# Shaping a helical minibinder against a HEAT repeat protein

A tryptophan, its broad ring lying beside a patch of small hydrophobic side chains, marks the binding site on this HEAT repeat domain-containing protein from Polyangiaceae. The binder was a 68-residue miniprotein of three helices. All structures and binding effects described here were predicted by computation, and none was measured in a laboratory.

Target sequence: MTTEARSETFQRFAQSVAGKRPDDRESVDVEALLALEKEERRAAEQMLIERIAADDWRAPPALALAECRGAVMPMKRALAGDASGRMKVAIALALEKLEAIDKADPIVADVLREGDPDSGLAAVVAAEEMKSPEIRDALAWSCLNHPSRTVRVSAGANLFYMAGLAEDPMAMDFRPIYIDLGEDDPAVRRRAFEQICDIVGMPPEVAG

Starting binder: FDFEEFFKLLKKKYEEIVEELKEERDSKSIDYSERIKNWTDEDIKEFAEFEIELYYLRGVLKHFLYLR

Co-folded model of the target and the binder:
Amino acid sequence: MTTEARSETFQRFAQSVAGKRPDDRESVDVEALLALEKEERRAAEQMLIERIAADDWRAPPALALAECRGAVMPMKRALAGDASGRMKVAIALALEKLEAIDKADPIVADVLREGDPDSGLAAVVAAEEMKSPEIRDALAWSCLNHPSRTVRVSAGANLFYMAGLAEDPMAMDFRPIYIDLGEDDPAVRRRAFEQICDIVGMPPEVAG
Amino acid sequence: FDFEEFFKLLKKKYEEIVEELKEERDSKSIDYSERIKNWTDEDIKEFAEFEIELYYLRGVLKHFLYLR
Repeated sequence: MTTEARSETFQRFAQSVAGKRPDDRESVDVEALLALEKEERRAAEQMLIERIAADDWRAPPALALAECRGAVMPMKRALAGDASGRMKVAIALALEKLEAIDKADPIVADVLREGDPDSGLAAVVAAEEMKSPEIRDALAWSCLNHPSRTVRVSAGANLFYMAGLAEDPMAMDFRPIYIDLGEDDPAVRRRAFEQICDIVGMPPEVAG
Repeated sequence: FDFEEFFKLLKKKYEEIVEELKEERDSKSIDYSERIKNWTDEDIKEFAEFEIELYYLRGVLKHFLYLR
């Protein structure tokens, strides 16, 4: 095998990205990426751009942190194509950070409404730092309608946090309401949701 | 990402959640505690386990989405 004249730092970065399928527990070596300069930096960024087409949701955050504007069009193409919901969330946040879109909120809201458990939780995490009406409405819809218990409970917690009524979405003062959002009975979830609406000052009709 | 340190924090957090739920169950605030007033210790542990799983999943997702 021919070894390229690559730095030790580049080799550590490349190893962190290696593999046919990303491991959810293994991160891109961002420290190595950001230490690379010139040709090696561009090569590392190109490796990450290639991972976008492979639906590797680790790539968009790293590319945004690296300030890689060359990734903007590949990420936009993935959004229009076959990207998983989790990848769409990662792309939306990355494009927003690169100032290539105005805000990630519409994309994150759409992912919430798709109803996939893994993608939904990623969307809820992204939504923690958002304040727009479309995110609020998608979280409200999720409280009642998302098939995942974890997404329903987390969406409710985000509504309190978004309203400035909790320092932590898991704050003890609101747990009895969160418990009921986790229930299978839609009437129980509806009553809990209406309590949230009364407390945060939101019309329940926003959930549709 | 330091999973060992994260698991230590989660274990401590689990014990805190169990104690908080017991205090909520025993609270003098009748309106707030009515939903959990009749929970057994097993009900409390089950919900604490669910909540700790949420902390775990959210922590991992935050790391990957924001690289923090």

Each trial mutated the best design so far and was compared with it.

## Along the binder's third helix

The first trial combined F47D, L54K and Y55F. Binder Phe47 had rested on target Arg175 and Ile179, and Leu54 and Tyr55 on target Met170. The calculation strongly disfavored the variant and found no reliable pose. Putting charges on a hydrophobic face was the likely cost.

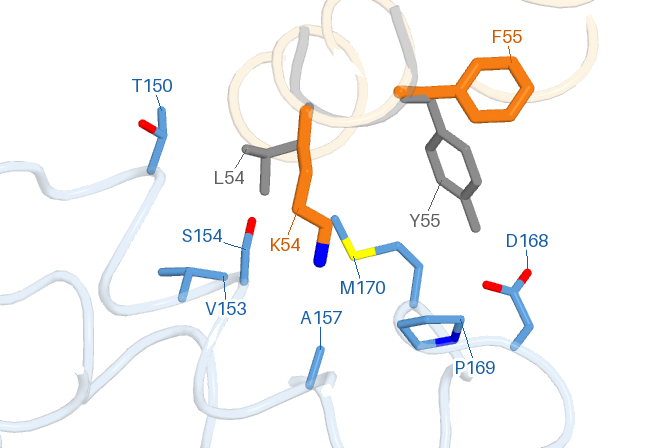
L54K and Y55F overlaid on the earlier pose near target Val153 and Met170, with old side chains gray, new ones orange and target residues blue. These views use one predicted model apiece and draw its polar contacts as dashes; the text follows the consensus of the predictions, so the two can differ.

Next came I17M, K62R and L65G. Binder Ile17 had grazed target Arg175, Lys62 had paired with target Glu128, and Leu65 had filled a pocket of target Trp57, Val89, Ala90, Leu93, Ala122 and Val125. Computed binding fell sharply, leaving no dependable pose. Glycine, which would empty the pocket and loosen the helix, was the main suspect.

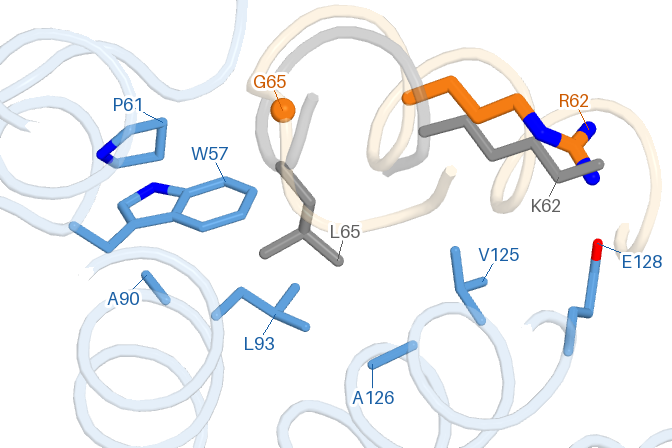
L65G and K62R overlaid on the earlier pose near target Trp57, Leu93 and Glu128.

## Around target Arg175

L21F, E24Y, R35H and E51N were tried together. Binder Leu21 had brushed target Arg175, Glu24 and Glu51 had formed salt bridges with it, and Arg35 had paired with target Asp180. The modelled interface deteriorated. Phe21 and Tyr24 gained packing, but His35 and Asn51 offered hydrogen bonds in place of charge pairs, perhaps a poor exchange.

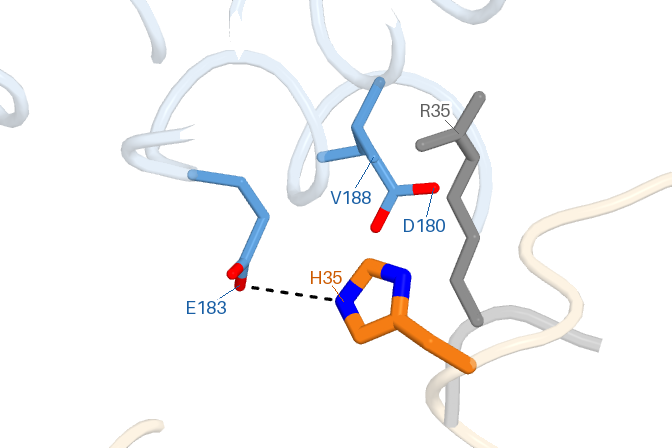
R35H near target Asp180 and Glu183, with the old binder overlaid on the new pose.

E51K alone reversed the charge of a binder glutamate paired with target Arg175. The result was a predicted loss. Lys51 lay against target Met170 and Met172 and hydrogen-bonded to Tyr178, but a positive charge was probably unwelcome near the arginine.

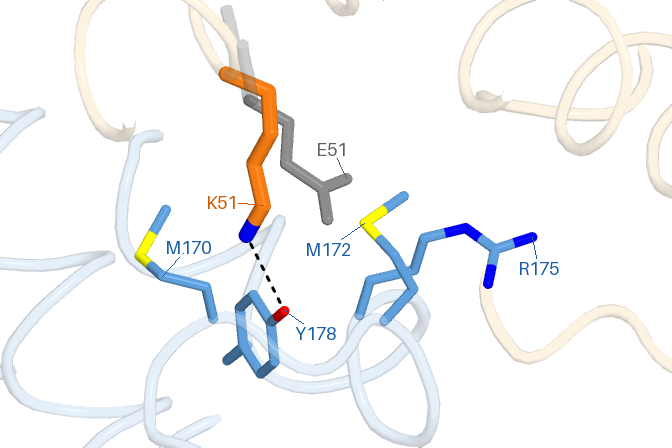
E51K among target Met170, Met172, Arg175 and Tyr178.

## The tryptophan pocket and the surfaces beyond it

L65V shortened the binder leucine in the pocket beside target Trp57. The variant was predicted to bind far more weakly. Of the pocket residues, valine reached only Leu93, so it was apparently too short, and its branched shape also suits helices less well.

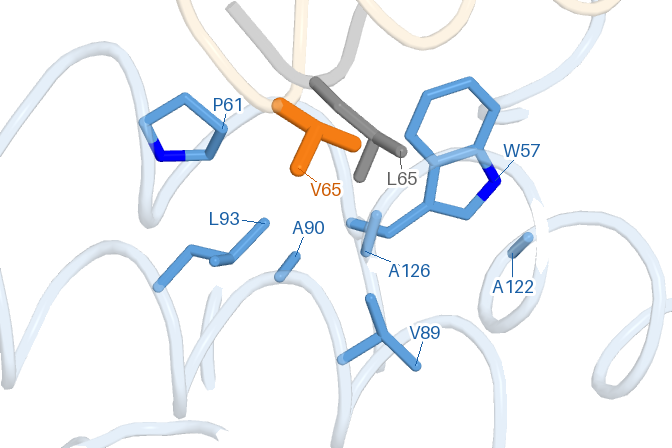
L65V near target Trp57, Val89 and Leu93.

Another trial joined L21I, L54F and R68E. Binder Leu21 had skimmed target Arg175, Leu54 had touched target Met170, and Arg68 had no lasting partner. Computed binding was essentially unchanged. Ile21 settled on Arg175, and Phe54 extended to target Leu121, Thr150 and Ser154, suggesting room for a ring but no clear reward.

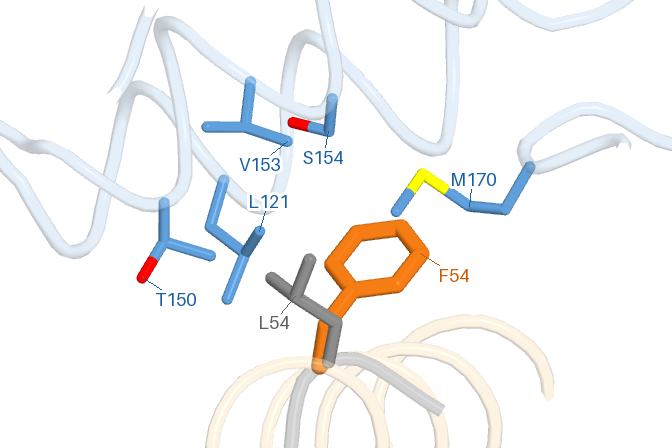
L54F near target Leu121, Thr150, Ser154 and Met170.

E24S, R35F and E51R replaced the binder residues that formed salt bridges with target Arg175 and Asp180. A large predicted loss followed, and the pose shifted. Those bridges disappeared, and Arg51 turned to target Met170. As with lysine, repulsion from Arg175 may have contributed.

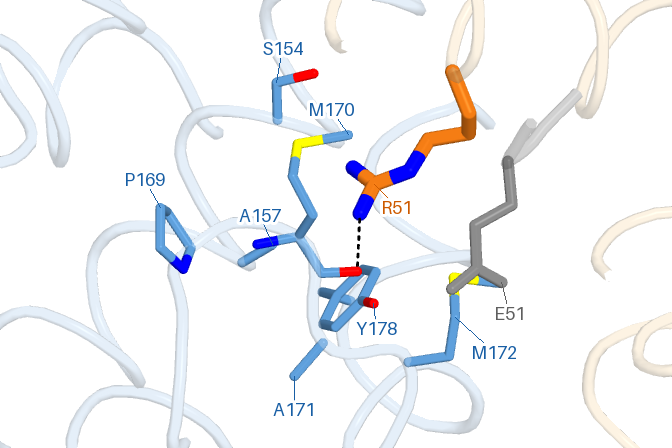
E51R near target Met170, Met172 and Tyr178.

L65Y put an aromatic residue where the binder's leucine had nestled between target Trp57 and Leu93. The modelled interface deteriorated badly. Tyrosine touched only target Val89 and Leu93, and binder Leu61 lost target Ala122. Together with the valine result, this suggested a pocket selective for shape.

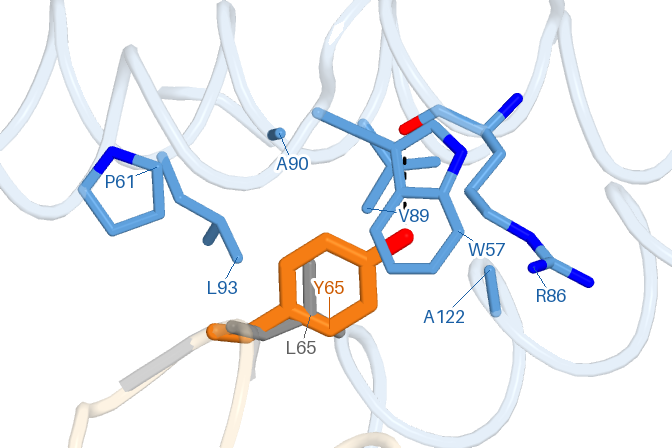
L65Y near target Trp57, Val89 and Leu93.

E20D, F50T, K62N and F64Y followed. Binder Glu20 and Lys62 had paired with target Arg175 and Glu128, respectively. Phe50 had covered target Arg149, Thr150 and Val153, and Phe64 the target's Asp24–Ser27 loop, Trp57 and Arg58. The set was heavily disfavored by the calculation. Both salt bridges vanished, Thr50 kept only Thr150, and Tyr64 only Ser27 and Arg58, so the damage was probably shared.

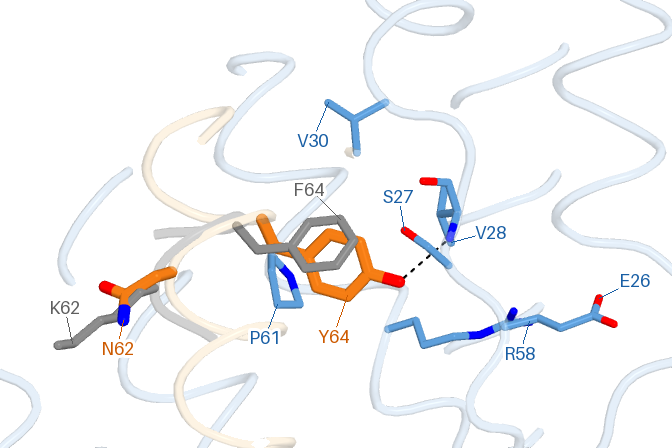
F64Y and K62N, with target Ser27 and Arg58 drawn and the old binder overlaid on the new pose.

The next trial made F3Y, K13I, E23K and L65A. Binder Phe3 had leaned on target Arg25, Lys13 and Glu23 had no steady partners, and Leu65 had occupied the pocket. Computed binding dropped steeply, and no trustworthy pose emerged. An underfilled pocket would fit the earlier results, though alanine was not tested alone.

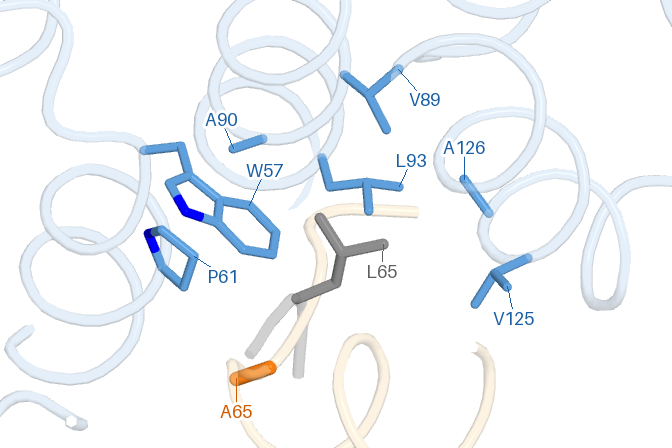
L65A overlaid on the earlier pose near target Trp57, Val89 and Leu93.

L61F enlarged a binder residue lying on target Trp57, Leu121, Ala122 and Val125. The calculation had no real preference. Phenylalanine kept the same partners, so this spot seemed more accommodating than the neighboring pocket.

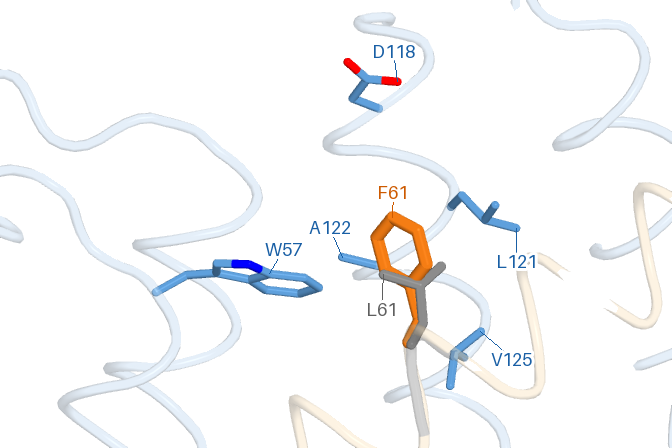
L61F against target Trp57, Leu121, Ala122 and Val125.

F47M, K62P and L67S came together. Binder Phe47 had contacted target Arg175 and Ile179, Lys62 target Val125 and Glu128, and Leu67 target Val30, Pro61 and Ala62. Much weaker binding was predicted, with no convincing pose. Proline may have disrupted the helix, while serine gave up a hydrophobic side chain.

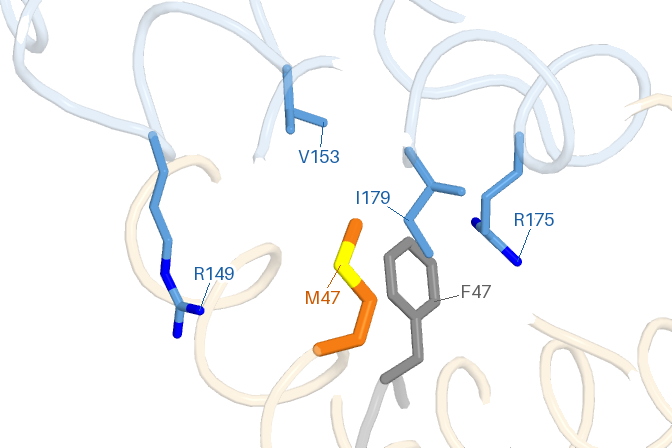
F47M near target Val153, Arg175 and Ile179.

## Near target Val125 and Glu128

R58M replaced a binder arginine that had touched target Val125, paired with Glu128 and hydrogen-bonded to Asn158. The modelled interface improved, making this the best design so far. Met58 packed against target Leu121, Val125, Ser154 and Met170, while binder Leu54 gained packing and binder Glu46 paired with target Arg149. A flexible nonpolar chain probably suited this largely hydrophobic surface better than a charged one.

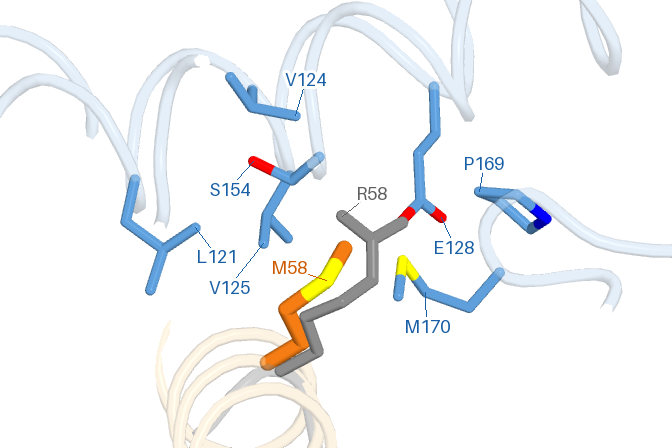
R58M among target Leu121, Val125, Ser154 and Met170.

Y32F, L54K, F64L and L67K were then added to that design. Binder Tyr32 had lain on target Pro176, Leu54 on the surface from target Leu121 to Met170, Phe64 on the target's Arg25 loop, and Leu67 around target Pro61. Computed binding went down drastically, without a reliable pose. The lysines, each replacing a packed leucine, were plausible causes.

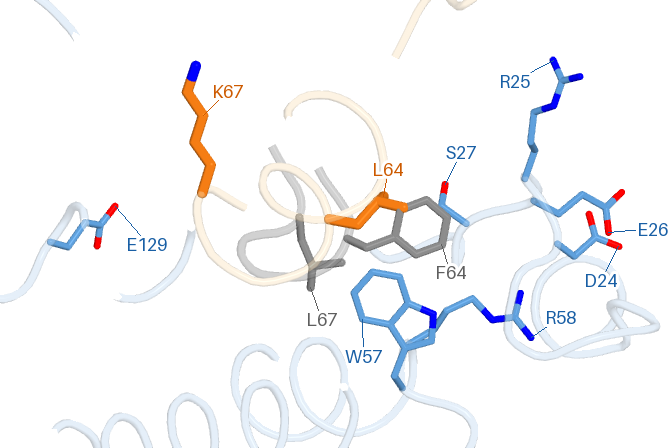
F64L and L67K overlaid on the earlier pose, with target Arg25, Ser27 and Trp57 drawn.

K62R alone exchanged the binder lysine that touched target Val125 and paired with Glu128. Predicted binding held about level, and the mutation was not kept. Arginine preserved those contacts and added target Met170, so either positive residue seemed to serve. This also pointed to L65G, more than K62R, in the second trial.

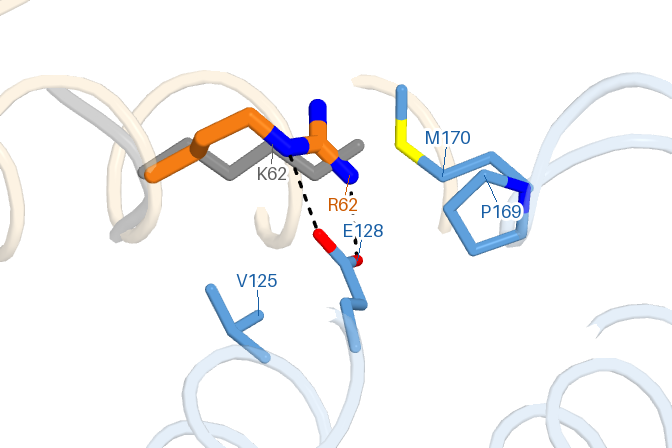
K62R near target Val125, Glu128 and Met170.

## The flanks of the interface

I36L, E51L and F64L were combined. Binder Ile36 had barely reached target Ile179, Glu51 had touched target Met172 and paired with Arg175, and Phe64 had covered the target's Arg25 loop, Trp57 and Arg58. This brought a predicted gain, and all three were carried forward. Leu36 packed on Ile179, Leu51 met target Phe174, and Leu64 kept its predecessor's partners except Arg58. No mutation could be credited alone, but the salt bridge at position 51 was dispensable here, consistent with lysine and arginine having suffered from their charge.

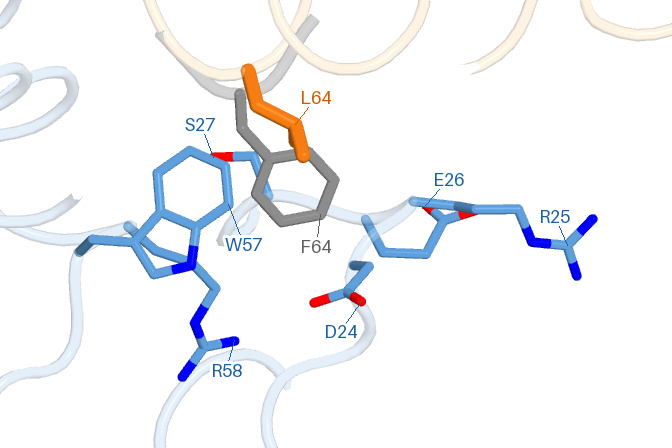
F64L beside target Arg25, Glu26, Ser27 and Trp57.

E5K, Y32E, Y55M and K62R were applied to that design. Binder Glu5 had no steady partner, Tyr32 had rested on target Pro176, Ile177, Gln195 and Ile199, Tyr55 on target Met170 and Met172, and Lys62 had paired with target Glu128. Computed binding went up, and the set was kept. Lys5 remained free, Glu32 only grazed Pro176, and Met55 retained both methionines. Arg62 bridged target Glu128 and Asp168, which may have helped, although K62R alone had been neutral earlier. The contacts did not fully explain the gain.

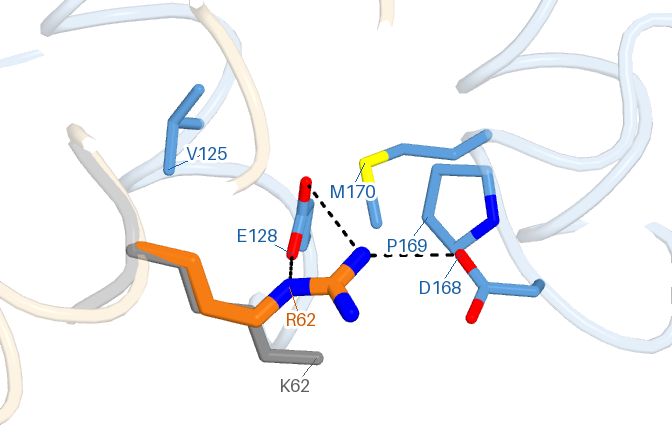
K62R near target Glu128, Asp168 and Met170.

## What the target asks of a binder

The best design overall carried E5K, Y32E, I36L, E51L, Y55M, R58M, K62R and F64L. It had a confidently modelled interface and was predicted to bind far more tightly than the starting design.

Final binder: FDFEKFFKLLKKKYEEIVEELKEERDSKSIDESERLKNWTDEDIKEFAEFLIELMYLMGVLRHLLYLR

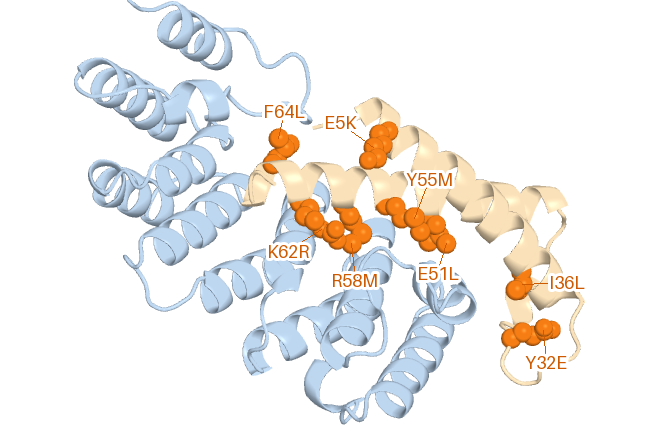
The final complex, with the target pale blue, the binder pale orange and mutated side chains as orange spheres.

The predictions favor a continuous hydrophobic face on the binder's third helix. Binder position 65 needs leucine in the pocket beside target Trp57, since every smaller or larger replacement tried came with a large predicted loss. Position 58 favors methionine over arginine, and positions 54 and 61 appear to accept leucine or phenylalanine. On the less direct evidence of combined mutations, Phe47, Phe50 and Leu67 are worth keeping, and leucine suits positions 36, 51 and 64.

Around that face, the models support lysine or arginine at binder position 62, facing target Glu128, and an acidic partner such as binder Glu20 for target Arg175. They argue against positive charge at position 51, charged or small polar replacements for packed hydrophobic residues, and glycine or proline within the third helix.